Nanobody edits against a Roadblock/LAMTOR2 domain protein

The site posed a problem of mixed chemistry: a binder had to cover aromatic and aliphatic side chains on a largely helical surface while satisfying the polar and charged groups around them. The target was a Roadblock/LAMTOR2 domain-containing protein from Cyanophyceae, and the binder was a nanobody, numbered sequentially along its chain. Every structure and binding outcome here was computed, and nothing was measured.

Target: MIGAAVFDLSGLPKEYFTSTNGATSTTTTWVQTTFQALGLRSLLSSSLQVDGFRHAVIQGEGYSALVVKQSGRYIALLTNQQDIMSLGESFIQWARQFEPAELRANPRFRVT

Starting binder: EVQLVESGGGLVQAGGSLRLSCVASGITLSFKFHAWYRQPPGNERDWVATISTHGTHYADSVKGRFTVSRDNAKNTLYLQMNSLEPEDTATYYCWDFFDDIWGQGTLVTVSS

Here is the predicted structure of the unmutated complex.
């Protein structure tokens, strides 16, 4: 995991966690992509009358993000693992209960 | 320093069993998200199994034969492999999603 972000139910970003790895930071691009994807999802849900949101996977160049709905928010977990979809339902269920506040105590991450 | 070290690989006849170990140092395995992967000779790395706080999940090719488990006291992940087949021949890796760390791998060779 190389990043995480918290979004409100309207899809607005509230809190970002970035790797403190001194070599590279991809801090803003993937969050902007996730924000745009949540906006498009909202439009499609309205137009197609689709019930609920469970999860989404966003695949970019050199990264993947899993977006899940938690109580009262969305979270996105960023990885450079190429085949995140192969991890299956257990990864999604783990992500749905993951607490982003755990990252504040981890020296690999900082709040942006 | 954070490390994962696999062990328990070797040569085994078809129908046999092996137990692989993945010992973690510098981190706690505390039911975070972990996976086993394997890389057959000359092929790409394939997902095998997942363990998290929400249970276990297996690739179809190993379901019913392989079991992933964890020992918190030893900070160790296990992969119990039963009814081994020649197609199971690979280098097996453990992976920690949270810290984005791979072990060096342990070779399993299954002969007819």
């Amino acid at each position: 995991m190389i990043g995480a972000a918290v979004f409100d139910l309207s899809g607005l970003p509230k809190e970002y966690f970035t790797s403190t790895n001194g070599a590279t930071s991809t801090t803003t691009t993937w969050v902007q992509t996730t924000f745009q994807a949540l906006g498009l999802r909202s439009l499609l849900s309205s137009s197609l009358q689709v019930d609920g949101f469970r999860h989404a996977v966003i695949q970019g160049e050199g990264y993947s993000a899993l977006v899940v709905k938690q109580s009262g928010r969305y979270i996105a977990l960023l990885t450079n693992q190429q085949d995140i979809m192969s991890l299956g339902e257990s990864f999604i269920q783990w992500a749905r209960q993951f607490e982003p506040a755990e990252l504040r105590a981890n020296p690999r991450f900082r709040v942006t | 320093e954070v490390q994962l070290v696999e062990s328990g690989g070797g040569l085994v006849q078809a129908g046999g069993s092996l137990r692989l170990s993945c010992v973690a140092s510098g981190i706690t395995l505390s039911f975070k998200f972990h996976a086993w992967y394997r890389q057959p000779p000359g092929n790409e790395r394939d997902w095998v199994a997942t363990i998290s706080t929400h249970g276990t999940h297996y690739a179809d090719s190993v379901k019913g034969r392989f079991t992933v488990s964890r020992d918190n006291a030893k900070n160790t992940l296990y992969l119990q492999m039963n009814s081994l087949e020649p197609e199971d021949t690979a280098t097996y890796y453990c992976w920690d999603f949270f810290d984005d760390i791979w072990g060096q791998g342990t070779l399993v060779t299954v002969s007819s």

Initially, binder F33 and F97 shared a hydrophobic patch around target F91 and W94. Binder Y37, W47 and W95 gathered around target L87, and binder D99 paired with target R108.

1. With S52->K + D100->E applied, predicted binding was greatly reduced. Binder S52 in CDR2 had rested against target W94, while D100 in CDR3 only grazed target M1, I2, N80 and R108. The mutant could not be placed reliably. A long, charged lysine may have fitted poorly beside the indole, but the edits were not separated. The starting design remained the baseline.

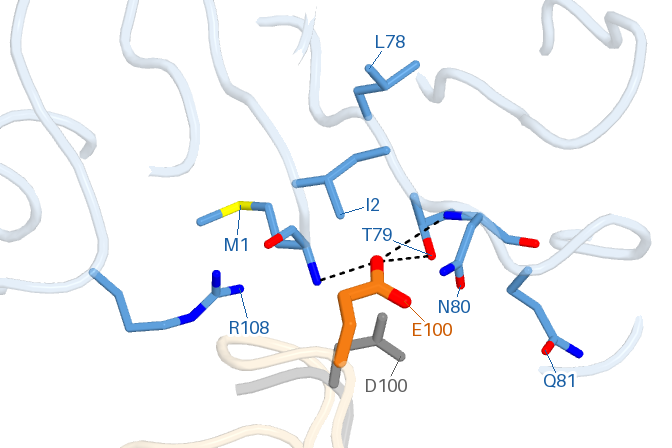
Binder D100->E, with the old side chain gray and the new one orange, near target M1, I2, N80 and R108 in blue. Dashes in these pictures mark polar contacts in a single prediction; a bond that most other predictions lack is treated as absent in the text.

2. There was reason to expect that F33->L + F97->I made binding much weaker. Binder F33 in CDR1 had contacted target L87, F91 and W94, and F97 in CDR3 had reached target M1, L77, T79, F91 and W94. No dependable complex emerged. Both replacements were nonpolar, which suggested that hydrophobicity alone was insufficient at one or both positions.

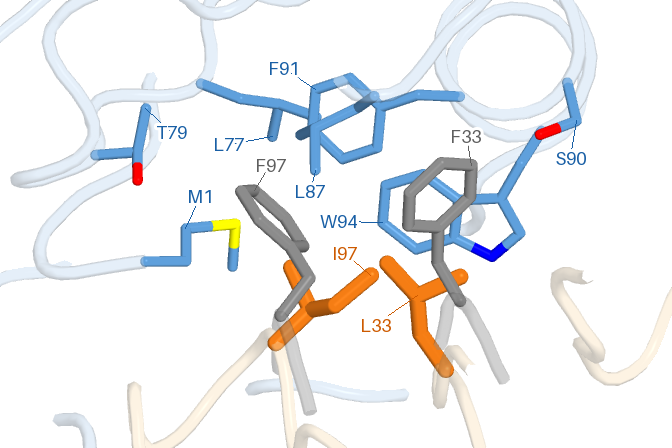
Binder F33->L + F97->I among target M1, L77, L87, F91 and W94.

3. Should S52->T be made, recognition of the target was predicted to deteriorate. Threonine kept the hydroxyl but added a methyl branch where the binder's serine had met target W94. Crowding was a plausible cause, although the new geometry was too uncertain to show it.

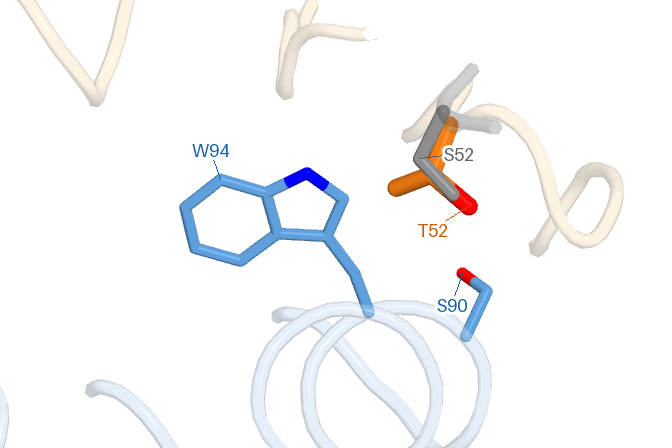
Binder S52->T beside target S90 and W94.

4. Prediction: D99->E in the binder left binding about as it was. This CDR3 residue kept its salt bridge to target R108 and added a backbone hydrogen bond to it. Either acid apparently could reach the flexible arginine, and the edit was not carried forward.

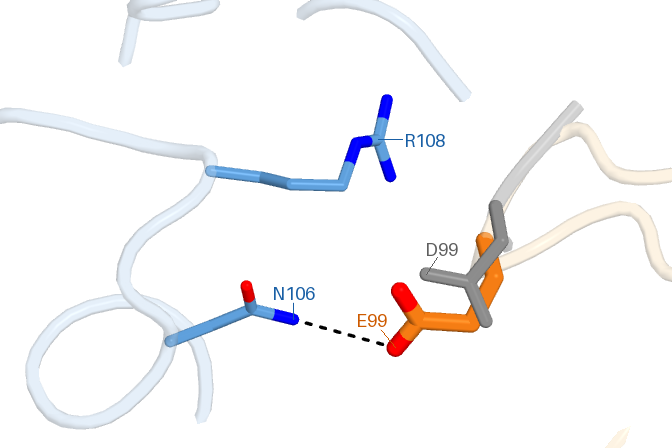
Binder D99->E with target N106 and R108.

5. With S52->T + T53->G applied, modelled binding was reduced. Binder S52 had leaned on target W94, which its CDR2 neighbor T53 scarcely reached. The mutant's placement was unresolved. Any backbone freedom supplied by glycine evidently failed to rescue the threonine at position 52.

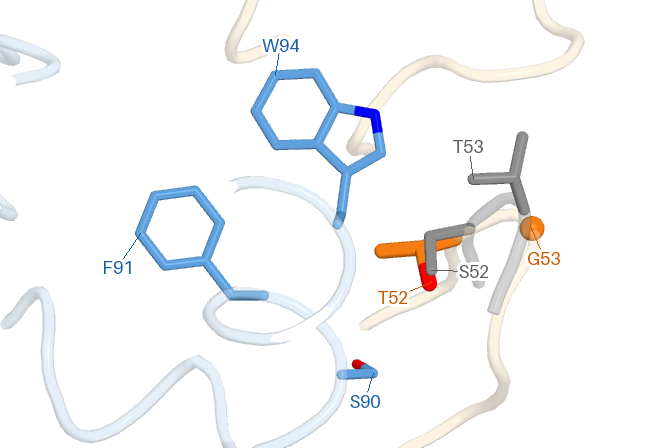
Binder S52->T + T53->G near target S90, F91 and W94.

6. There was reason to expect much weaker binding from T50->Y + T53->P. Both CDR2 threonines had made only glancing contact, T50 with target L87 and S90, and T53 with target W94. Tyrosine's bulk or proline's backbone restriction could have disturbed the fit, but without a trustworthy structure neither could be singled out.

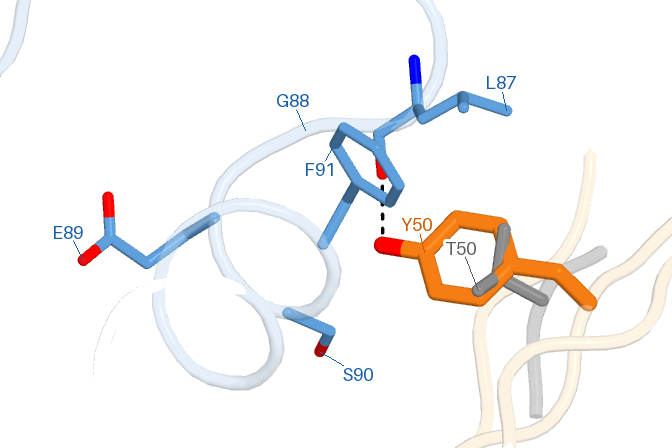
Binder T50->Y along the target stretch from L87 to F91.

7. Should F33->E be made, recognition was expected to deteriorate sharply. The binder's phenyl ring had lain against target L87, F91 and W94, and no clear binding arrangement was found for its replacement. A carboxylate among those side chains would probably have had to shed water with no countercharge to compensate.

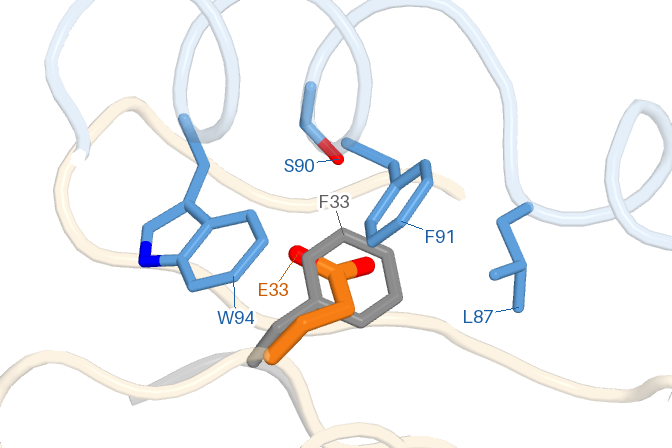
Binder F33->E facing target L87, S90, F91 and W94.

8. Prediction: F97->V + D100->H in the binder weakened binding. Besides its broad side-chain packing, binder F97 had formed a main-chain hydrogen bond with the backbone of target M1, whereas binder D100 had been peripheral. The new contacts could not be assigned. Valine may have been too short to fill the ring's space, though histidine could also have contributed.

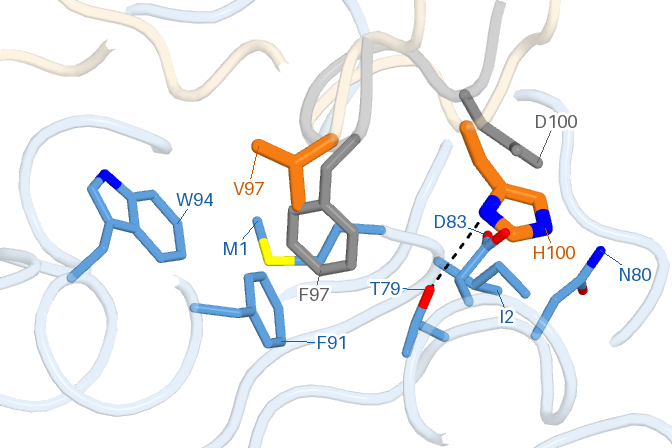
Binder F97->V + D100->H near target M1, I2, N80, F91 and W94.

9. With F98->I + D100->N applied, predicted binding was greatly enhanced. Binder F98 in CDR3 had touched target M1, L103 and the target's own F98, with a backbone hydrogen bond to target R108. Isoleucine instead settled against target W94 and F98, and binder N100 hydrogen-bonded to target N80, which the aspartate had hardly reached. Elsewhere, binder V2 met target R108, binder T50 met target L87, and binder D99 hydrogen-bonded to target N106. A compact hydrophobe and a neutral amide may together have seated the loop better. The pair entered the baseline.

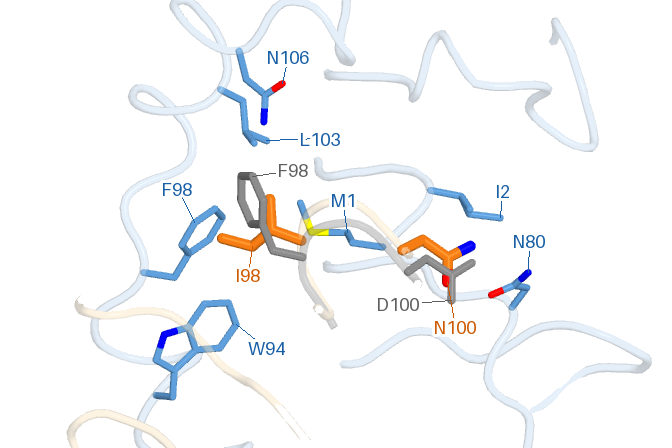
Binder F98->I + D100->N among target M1, N80, W94, F98 and L103.

10. There was reason to expect that W95->I + I98->V made binding much weaker. Binder W95 in CDR3 had covered target Q81 and L87, but isoleucine merely brushed Q81. Binder V98 retained target W94 and lost target F98. Binder F97 also came away from target L77, and binder D99 lost its salt bridge to target R108. Shrinking both side chains seemed to loosen the loop more widely.

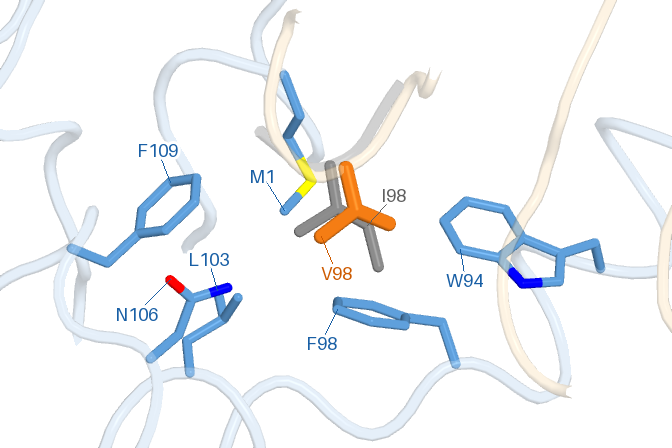
Binder I98->V near target M1, W94, F98 and L103.

11. Should F31->V be made, recognition was predicted to continue essentially unaltered. This CDR1 position made a backbone hydrogen bond to target W94 with either residue, so the aromatic ring probably added little. The baseline kept F31.

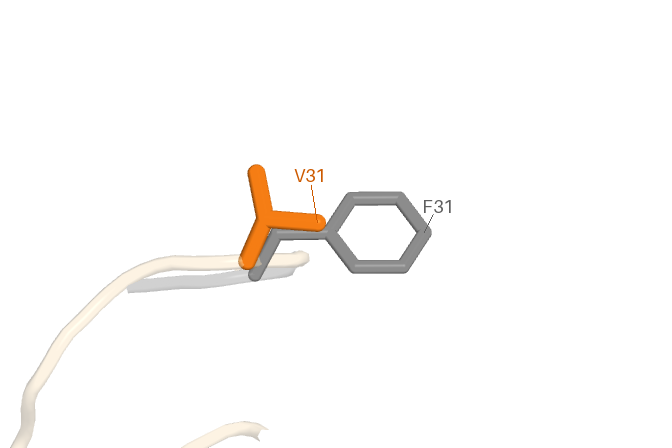
Binder F31->V, with no target residue close enough to be drawn.

12. Prediction: F33->N + I98->T in the binder weakened binding severely. Binder F33 and I98 had both touched target W94 and between them had covered target L87, F91 and F98. The mutant had no well-defined position on the target. Small polar groups were presumably poor partners for that oily surface, but their separate costs were unknown.

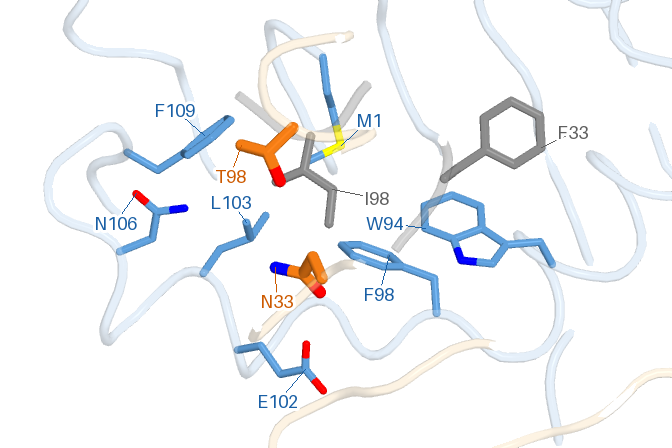
Binder F33->N + I98->T with target M1, W94, F98 and L103.

13. With F33->Y + F97->M applied, computed binding was greatly reduced. Both binder phenylalanines had pressed on target F91 and W94, and no reliable contacts could be read for their replacements. Tyrosine added a hydroxyl in nonpolar surroundings, while methionine exchanged a rigid ring for a flexible chain. Either might have spoiled the packing.

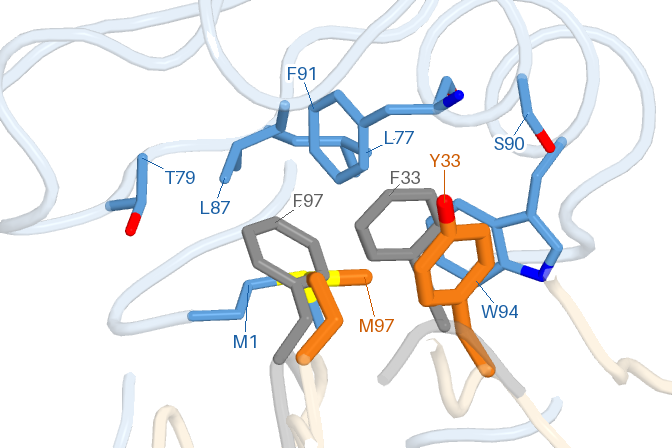
Binder F33->Y + F97->M among target M1, L77, L87, F91 and W94.

14. There was reason to expect that I98->V made binding neither appreciably stronger nor weaker. Valine again kept target W94 and gave up target F98, and binder Y37 no longer packed against target Q81. This tolerance pointed to W95->I, alone or in combination, as the likely problem in mutant 10. The baseline retained I98.

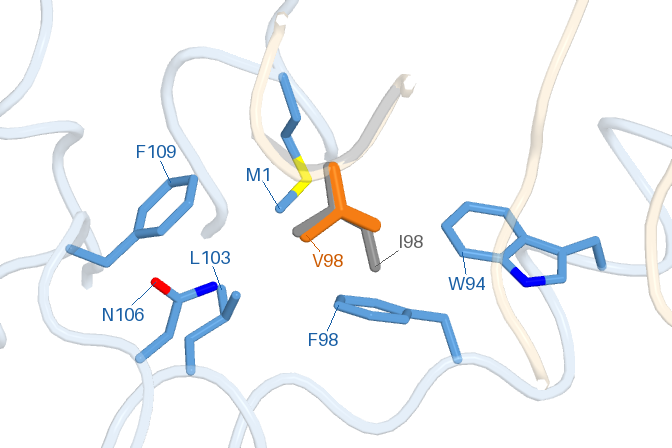
Binder I98->V beside target W94, F98, L103 and F109.

15. Should T50->W be made, recognition was expected to deteriorate. Tryptophan preserved the threonine's contact with target L87 and added target F91, but binder H54 lost target Q93 and binder W95 lost target L87. The large indole appeared to gain its contact by displacing other parts of the interface.

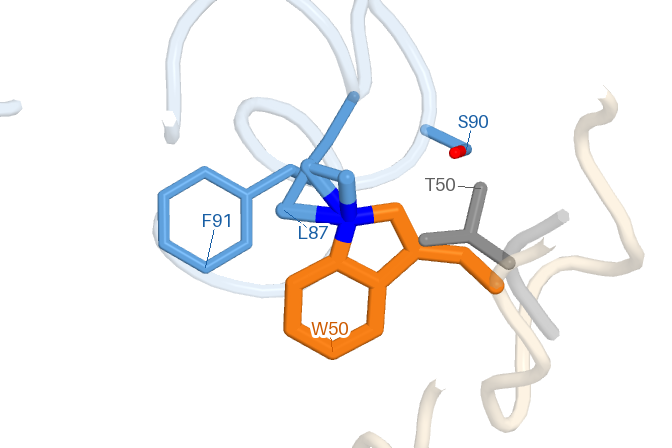
Binder T50->W next to target L87, S90 and F91.

16. Prediction: F33->P in the binder strengthened binding. Proline held on to target F91 and W94 while releasing L87. Binder S52 gained a hydrogen bond to the backbone of target S90, and framework Y37 lost its packing and hydrogen bond with target Q81. The contacts alone did not explain the gain, though a small, rigid, nonpolar ring may have steadied CDR1 or allowed a closer approach. P33 joined the baseline.

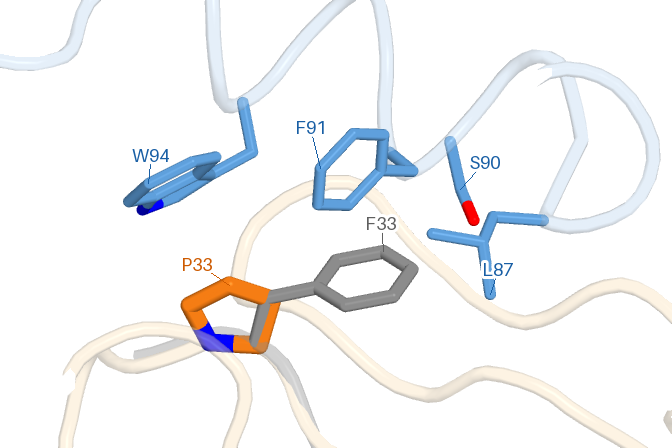
Binder F33->P facing target L87, S90, F91 and W94.

17. With H57->D applied, predicted binding was enhanced. Binder H57 in CDR2 had simply rested on target G88. Aspartate contacted target G88 and S90 and formed hydrogen bonds to the backbone of E89 and S90 and to the S90 side chain. Binder T50 gained target F91 and binder F97 gained target I84, although binder S52 lost its bond to target S90. Carboxylates suit exposed backbone NH groups at the start of a helical segment, which probably applied here. D57 joined the baseline.

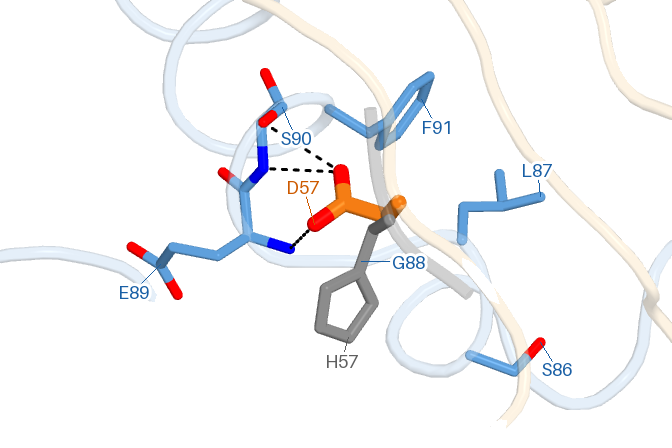
Binder H57->D along the target stretch from S86 to F91.

18. There was reason to expect that D57->A + N100->H made binding weaker. Alanine lost the aspartate's hydrogen bonds and only skimmed target L87, G88 and S90. Histidine traded the bond to target N80 for packing against target I2, and binder T50 lost target F91. New contacts from binder S52 and H54 to target S90, and a hydrogen bond from H54 to target Q97, apparently did not compensate. Both edits removed polar interactions, so neither could be blamed alone, and the baseline stood.

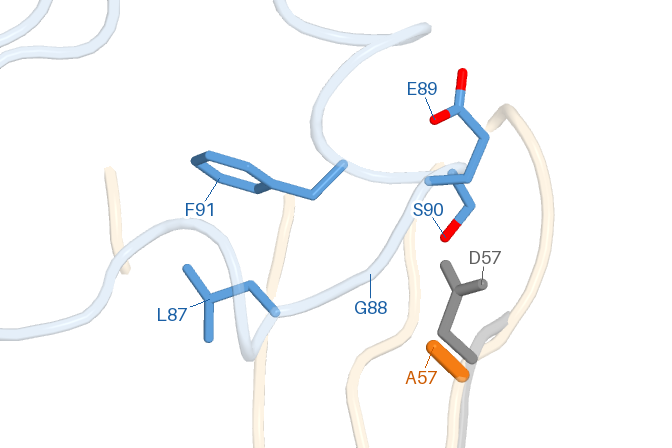
Binder D57->A near target L87, G88, E89 and S90.

The best design overall carried F33->P + H57->D + F98->I + D100->N. It was predicted to bind far better than the start, and its interface was modelled with confidence.

Final binder: EVQLVESGGGLVQAGGSLRLSCVASGITLSFKPHAWYRQPPGNERDWVATISTHGTDYADSVKGRFTVSRDNAKNTLYLQMNSLEPEDTATYYCWDFIDNIWGQGTLVTVSS

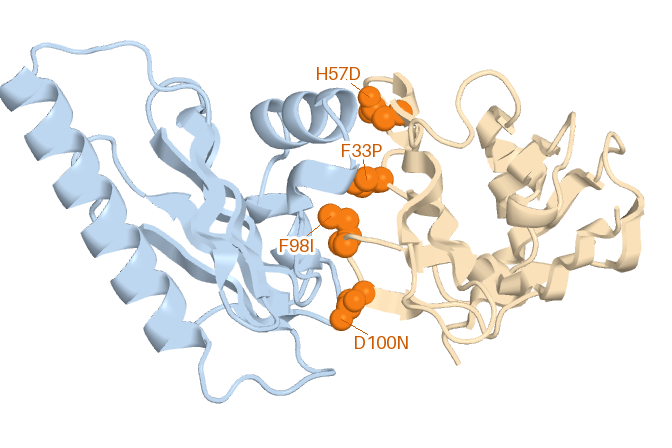
The final complex, with the target pale blue, the binder pale orange and the side chains changed from the start as orange spheres.

The predictions favored a closely fitted nonpolar center. Binder P33, F97 and I98 covered the aromatic patch of target F91, W94 and F98, while binder W47 and W95 covered target L87. In the binder, proline outperformed phenylalanine at 33, and isoleucine or valine served at 98. Keeping the large rings at 95 and 97 looked prudent, although they were only ever replaced in paired edits.

Around that center, the predictions favored matched polar groups: binder D57 against target E89 and S90, an acid at binder 99 for target R108, and binder N100, introduced together with I98, for target N80. Small binder residues T50 and S52 suited the helical surface, with binder H54 lying across target Q93, W94 and Q97. The changes to avoid were added bulk at binder 50 or 52, a negative charge at 33 and, less certainly, other polar groups in the hydrophobic center.